# Side-chain replacements in a nanobody against 3-hydroxyacyl-[acyl-carrier-protein] dehydratase

The target was 3-hydroxyacyl-[acyl-carrier-protein] dehydratase from Caldimonas brevitalea.

Target sequence: MPALLATPVLLVEQDGYNATAALDVHADEPVLSGHYPGFAVLPGVCVIDTVRRAAQLCRPADAQHGVFDTVESARFLEPVFPGDRMRITLRWEPGREGDGWRCTGAVTVEDGKVATIRLRYRVSEVCQ

Starting nanobody, numbered sequentially along the chain: EVQLVESGGGLVQAGGSLRLSCVASGISLKGSMLAWYRQPPGNERDWVATINDDGTLYADSVKGRFTVSRDNAKNTLYLQMNSLEPEDTATYYCWDKTNKIWGQGTLVTVSS

All structures and binding effects described here came from computation, not from experiment.

## Thr56 to Val

The first mutant changed the binder's Thr56 to Val. This threonine, in CDR2, only grazed Phe39 in a target loop. The variant was predicted to bind better and became the parent sequence.

Val56 made no more contact than threonine had, although the binder's Thr50 now packed against Phe39. Valine keeps threonine's branched shape but has a methyl in place of the hydroxyl, so the benefit may have come indirectly, through how CDR2 settled.

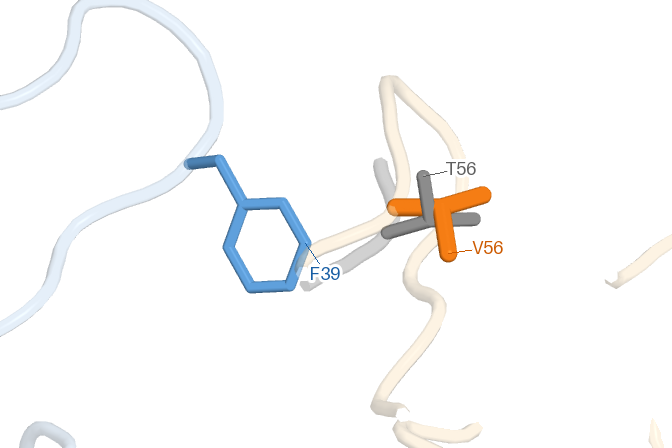
Thr56 to Val beside the target's Phe39, with the old side chain in gray, the new one in orange and target residues in blue. Throughout, dashed lines are the polar contacts of just the one model drawn; the description keeps to bonds found in a majority of the models.

## Asn52 to Trp

In CDR2 of the parent sequence, Asn52 hydrogen-bonded to the backbone of the target's Gly38 and packed against Phe39. Changing Asn52 to Trp was likely a setback, according to the prediction.

The indole reached both Phe39 and Phe81 on the target, but the hydrogen bond disappeared, as did the contact between the binder's Thr50 and Phe39. Extra aromatic surface apparently could not make up for a well-placed amide.

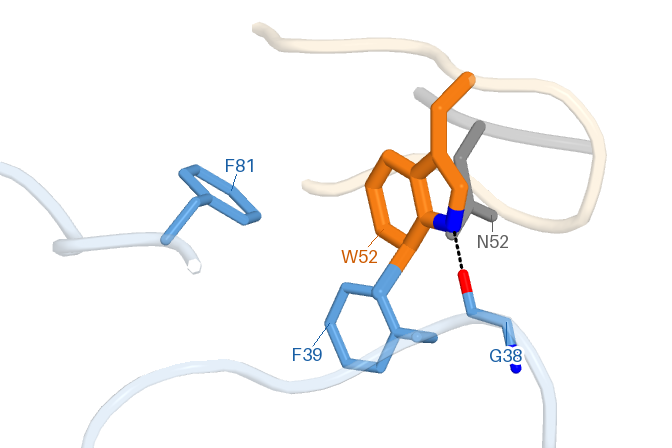
Asn52 to Trp, with the target's Gly38, Phe39 and Phe81.

## Leu57 to Phe

The binder's Leu57, also in CDR2, lay against a hydrophobic patch formed by the target's Phe39, Val41 and Phe81. Against the target, the Leu57 to Phe form was predicted to perform worse than the parent sequence.

Phe57 kept all three partners and added Pro79. Elsewhere, the binder's Glu44, Thr50 and Asp54 lost their packing against Lys113, Phe39 and Gly38, respectively. The rigid ring may have fitted only by shifting the rest of the binder.

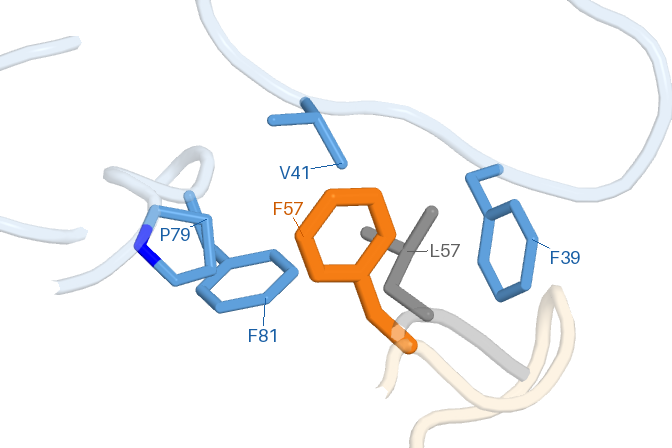
Leu57 to Phe among the target's Phe39, Val41, Pro79 and Phe81.

## Val56 to Tyr

This mutant changed the binder's Val56 to Tyr, at a position that just brushed the target's Phe39. Predicted binding was weaker, so valine stayed.

Despite its size, tyrosine remained at the fringe of Phe39. The binder's Leu57 picked up the target's Pro79, while Glu44 stopped packing against Lys113. These small shifts did not clearly explain the result.

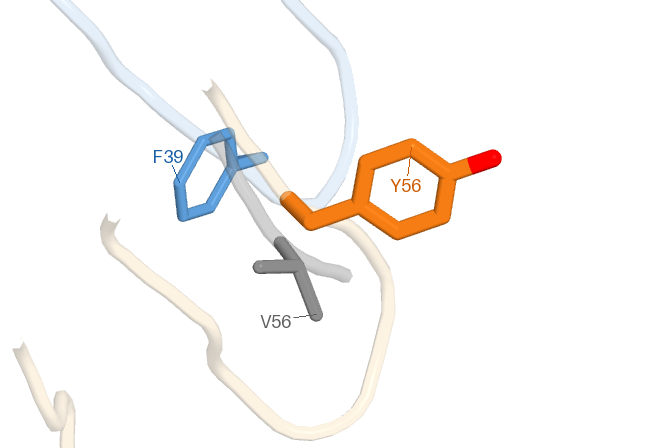
Val56 to Tyr near the target's Phe39.

## Asn52 to Phe

The binder's Asn52, with its hydrogen bond to the target's Gly38 and its packing on Phe39, was next changed to Phe. The model marked this replacement as a likely step backward.

Phe52 still lay against Phe39 but had no polar group to offer the backbone. The binder's Thr50 and Asp54 also lost contact with Phe39 and Gly38, though Leu57 gained Pro79. As with tryptophan, the missing hydrogen bond was a plausible cause.

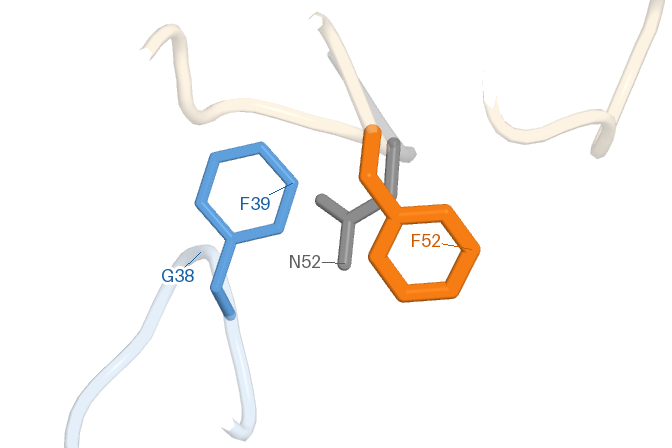
Asn52 to Phe, with the target's Gly38 and Phe39.

## Leu57 to Tyr

Changing the binder's Leu57 to Tyr put a phenol where leucine had touched the target's Phe39, Val41 and Phe81. This form fell short of the parent sequence in the prediction.

Tyr57 held Val41 and Phe81 but lost Phe39. The binder's Thr50 and Asn52 also stopped packing against Phe39, and Glu44 against Lys113. Both aromatics had now disturbed their neighbours, suggesting that a ring was too bulky here.

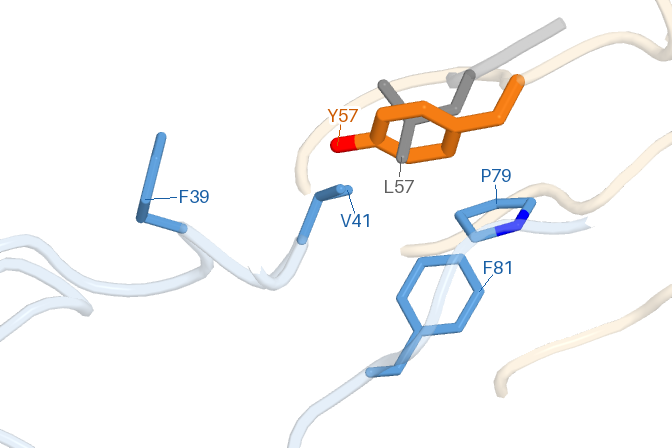
Leu57 to Tyr, with the target's Phe39, Val41, Pro79 and Phe81.

## Gly55 to Arg

The binder's Gly55, in CDR2, made only glancing contact with the target's Phe39. The Gly55 to Arg variant was expected to bind about as well as the parent sequence and was not carried forward.

Arg55 hydrogen-bonded to the backbone of the target's Pro37 and packed against Phe39. The binder's Tyr37 gained a hydrogen bond to Asp111, and Lys100 gained packing on Glu110. However, Glu44, Thr50 and Asp54 lost their packing on the target, so gains and losses may have cancelled.

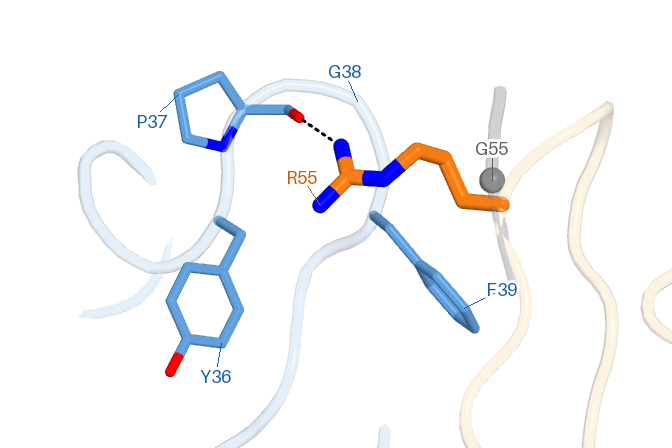
Gly55 to Arg beside the target's Tyr36, Pro37, Gly38 and Phe39.

## Thr50 to Met

In the binder's CDR2, Thr50 packed against the target's Phe39 and Phe81. By the prediction, Thr50 to Met was likely a major setback.

The mutant yielded no reliable bound structure, so its contacts could not be read. Methionine generally suits aromatic neighbours, but it is considerably longer than threonine and may not have had room.

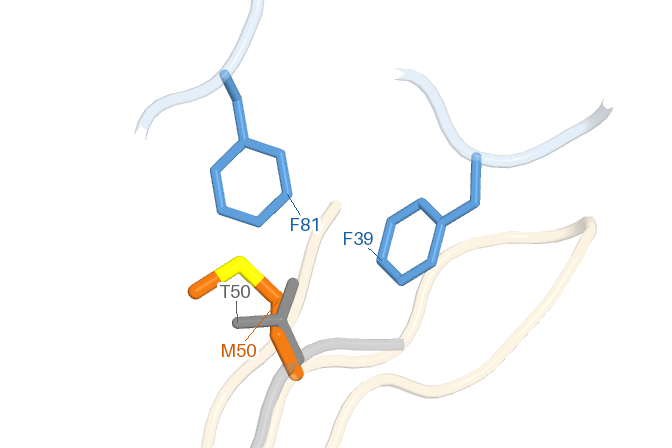
Thr50 to Met, with the target's Phe39 and Phe81.

## Lys100 to Asp

Lys100, in the binder's CDR3, formed a salt bridge with Glu110 in a target loop. Against the target, the Lys100 to Asp form was predicted to perform far worse than the parent sequence.

The model could not place this mutant with confidence. Reversing the charge would remove the salt bridge and could bring two carboxylates together, a reasonable explanation for so large a drop.

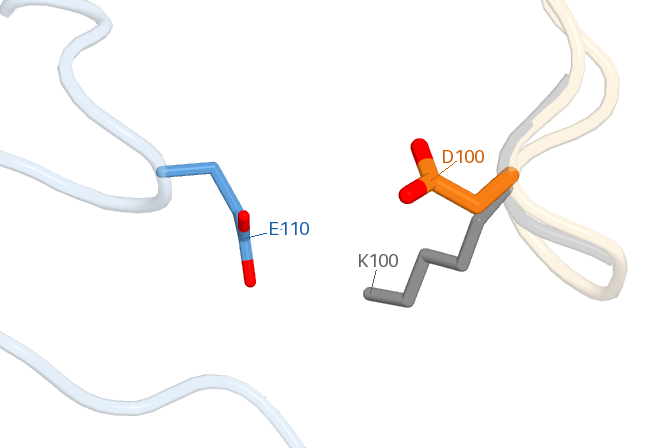
Lys100 to Asp, with the target's Glu110.

## Leu57 to Ile

This mutant changed the binder's Leu57 to Ile, moving the branch point of the side chain that touched the target's Phe39, Val41 and Phe81. Predicted binding was about the same, and leucine was retained.

Ile57 traded Val41 for Pro79 while keeping both phenylalanines, and no contacts changed elsewhere. The patch seemed to accept either aliphatic shape at this size.

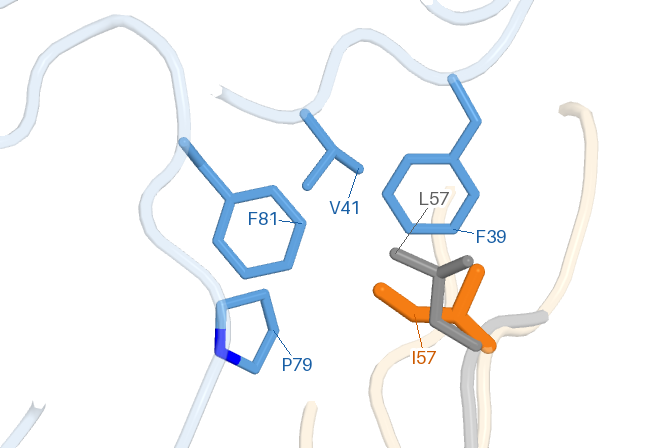
Leu57 to Ile among the target's Phe39, Val41, Pro79 and Phe81.

## Met33 to Arg

The binder's Met33, in CDR1, rested on the target's Phe81. The prediction made Met33 to Arg a likely loss, and a severe one.

No trustworthy complex emerged. Arginine can stack on aromatic rings, but here it may have forced a bulky, charged group into a hydrophobic contact, where shedding its water would be costly.

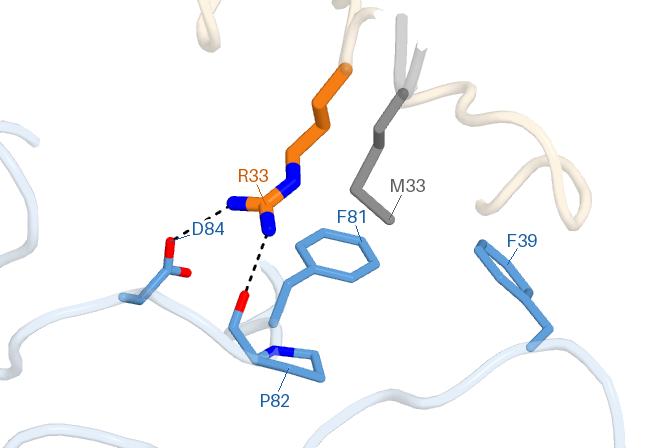
Met33 to Arg, with the target's Phe39, Phe81, Pro82 and Asp84.

## Asp54 to Asn

Asp54, in the binder's CDR2, packed against the target's Gly38 without hydrogen-bonding to it. The Asp54 to Asn form was predicted to outperform the parent sequence and took its place, carrying Val56 along.

Asn54 kept the packing and added a hydrogen bond to the Gly38 backbone, although the binder's Glu44 lost its packing against Lys113. An amide can donate to a backbone carbonyl, which a charged carboxylate cannot, and this probably accounted for the gain.

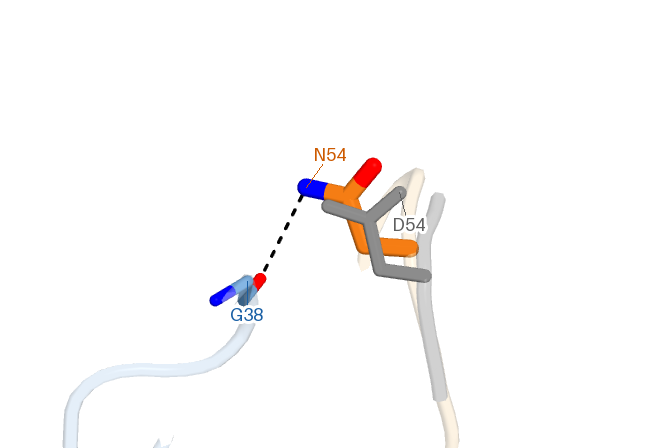
Asp54 to Asn beside the target's Gly38.

## Ile51 to Gly

Changing Ile51 to Gly removed a CDR2 side chain at a position that scarcely met the target's Phe39. This variant was computed to bind better, so Gly51 joined Val56 and Asn54 in the parent sequence.

Gly51 was equally marginal to the interface, and the only new contact was between the binder's Leu57 and the target's Pro79. A more flexible backbone might have let CDR2 settle closer, but the contacts gave little evidence of the cause.

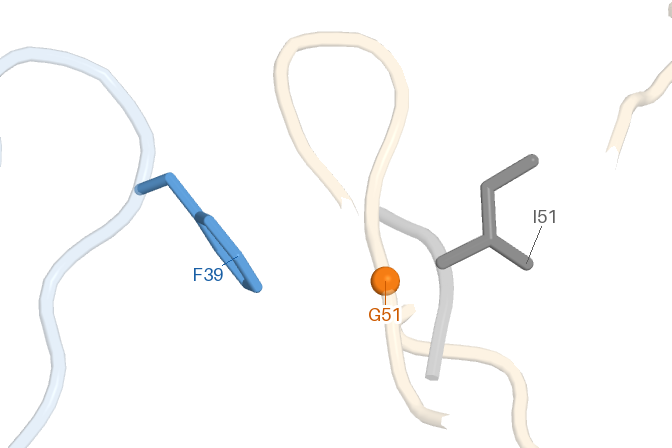
Ile51 to Gly near the target's Phe39.

## Val56 to Trp

The binder's Val56, still at the edge of the target's Phe39, was changed to Trp. In the model this was likely a setback, and valine remained.

Trp56 hardly reached Phe39, and no other contacts changed, leaving the decline unexplained. Taken with tyrosine, it suggested that a large ring had nothing useful to pack against here.

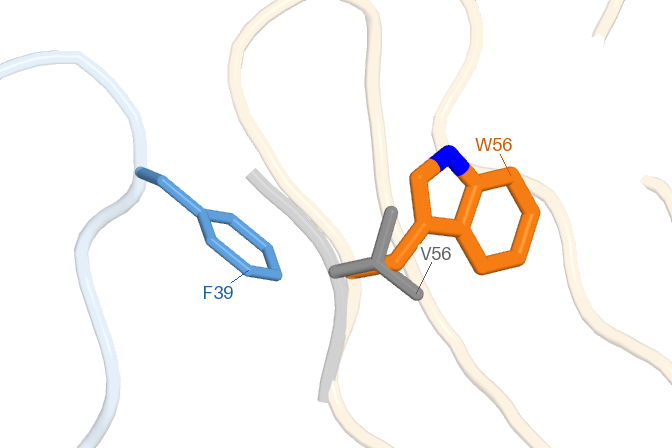
Val56 to Trp near the target's Phe39.

## Asn52 to Gly

Changing the binder's Asn52 to Gly removed the side chain that bonded to the target's Gly38 and packed on Phe39. Against the target, this form was predicted to fare far worse than the parent sequence.

Gly52 lost the hydrogen bond and kept only a faint touch on Phe39. Losing both interactions plausibly cost more than losing one, and a second glycine beside Gly51 may also have made the loop too loose.

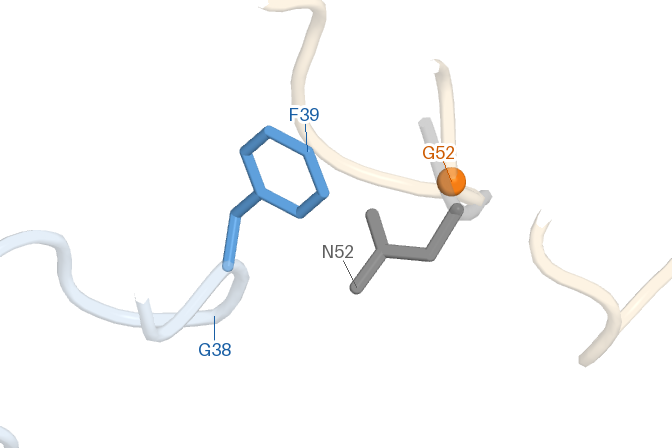
Asn52 to Gly, with the target's Gly38 and Phe39.

## Asn52 to Ser

Changing the binder's Asn52 to Ser put a shorter polar side chain next to its target partners, Gly38 and Phe39. The variant was predicted to bind less well, so asparagine stayed.

Ser52 packed against Phe39 but made no hydrogen bond to Gly38, probably because its hydroxyl could not reach. Every replacement at this position had lost that bond, and every one had fared worse.

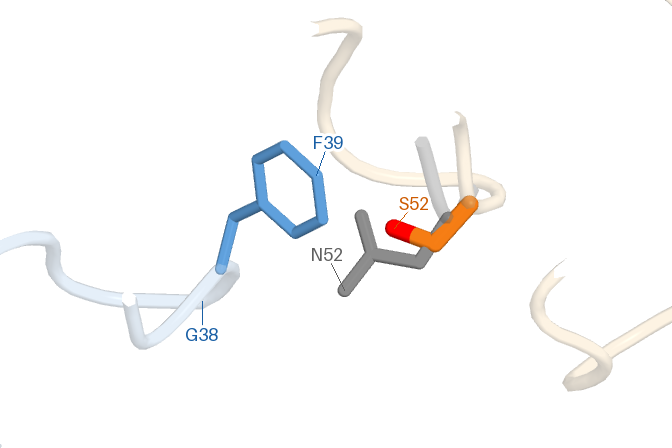
Asn52 to Ser, with the target's Gly38 and Phe39.

## The resulting design

The best design combined Thr56 to Val, Asp54 to Asn and Ile51 to Gly, all in CDR2. It was predicted to bind far better than the starting nanobody, with a confidently modelled interface.

Final sequence: EVQLVESGGGLVQAGGSLRLSCVASGISLKGSMLAWYRQPPGNERDWVATGNDNGVLYADSVKGRFTVSRDNAKNTLYLQMNSLEPEDTATYYCWDKTNKIWGQGTLVTVSS

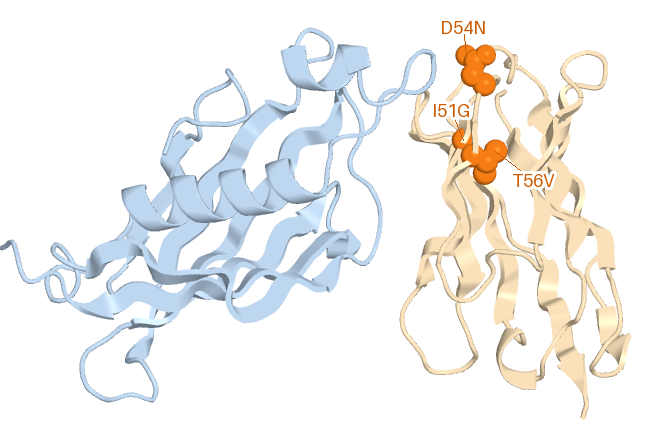
The whole final complex, with the target in pale blue, the binder in pale orange and side chains that differ from the start as orange spheres.

## What this target wants from a binder

The predictions favored modestly sized side chains over the target's hydrophobic patch of Phe39, Val41, Pro79 and Phe81. In the final design, the binder's Leu57 touched all four, Met33 met both phenylalanines, and Thr50 packed on Phe81. Isoleucine was tolerated at position 57, whereas aromatics there, methionine at 50 and arginine at 33 were disfavored.

At the backbone of the target's Gly38, the predictions favored asparagine at binder positions 52 and 54, each supplying a hydrogen bond. Neither larger nor smaller residues could stand in for Asn52. Nearby, Gly51 and Val56 appeared to help indirectly, and large rings at 56 were best avoided.

Complementary charges completed the modelled interface. The binder's Lys100 paired with the target's Glu110, and reversing that charge was strongly disfavored. Lys97 paired with the target's Asp84 and packed on Phe81. From the framework, Glu44 paired with the target's Lys113, Tyr37 hydrogen-bonded to Glu78, and Trp47 packed on Glu78 and Pro79. Those four binder positions were never varied, so their importance was inferred from the structure alone.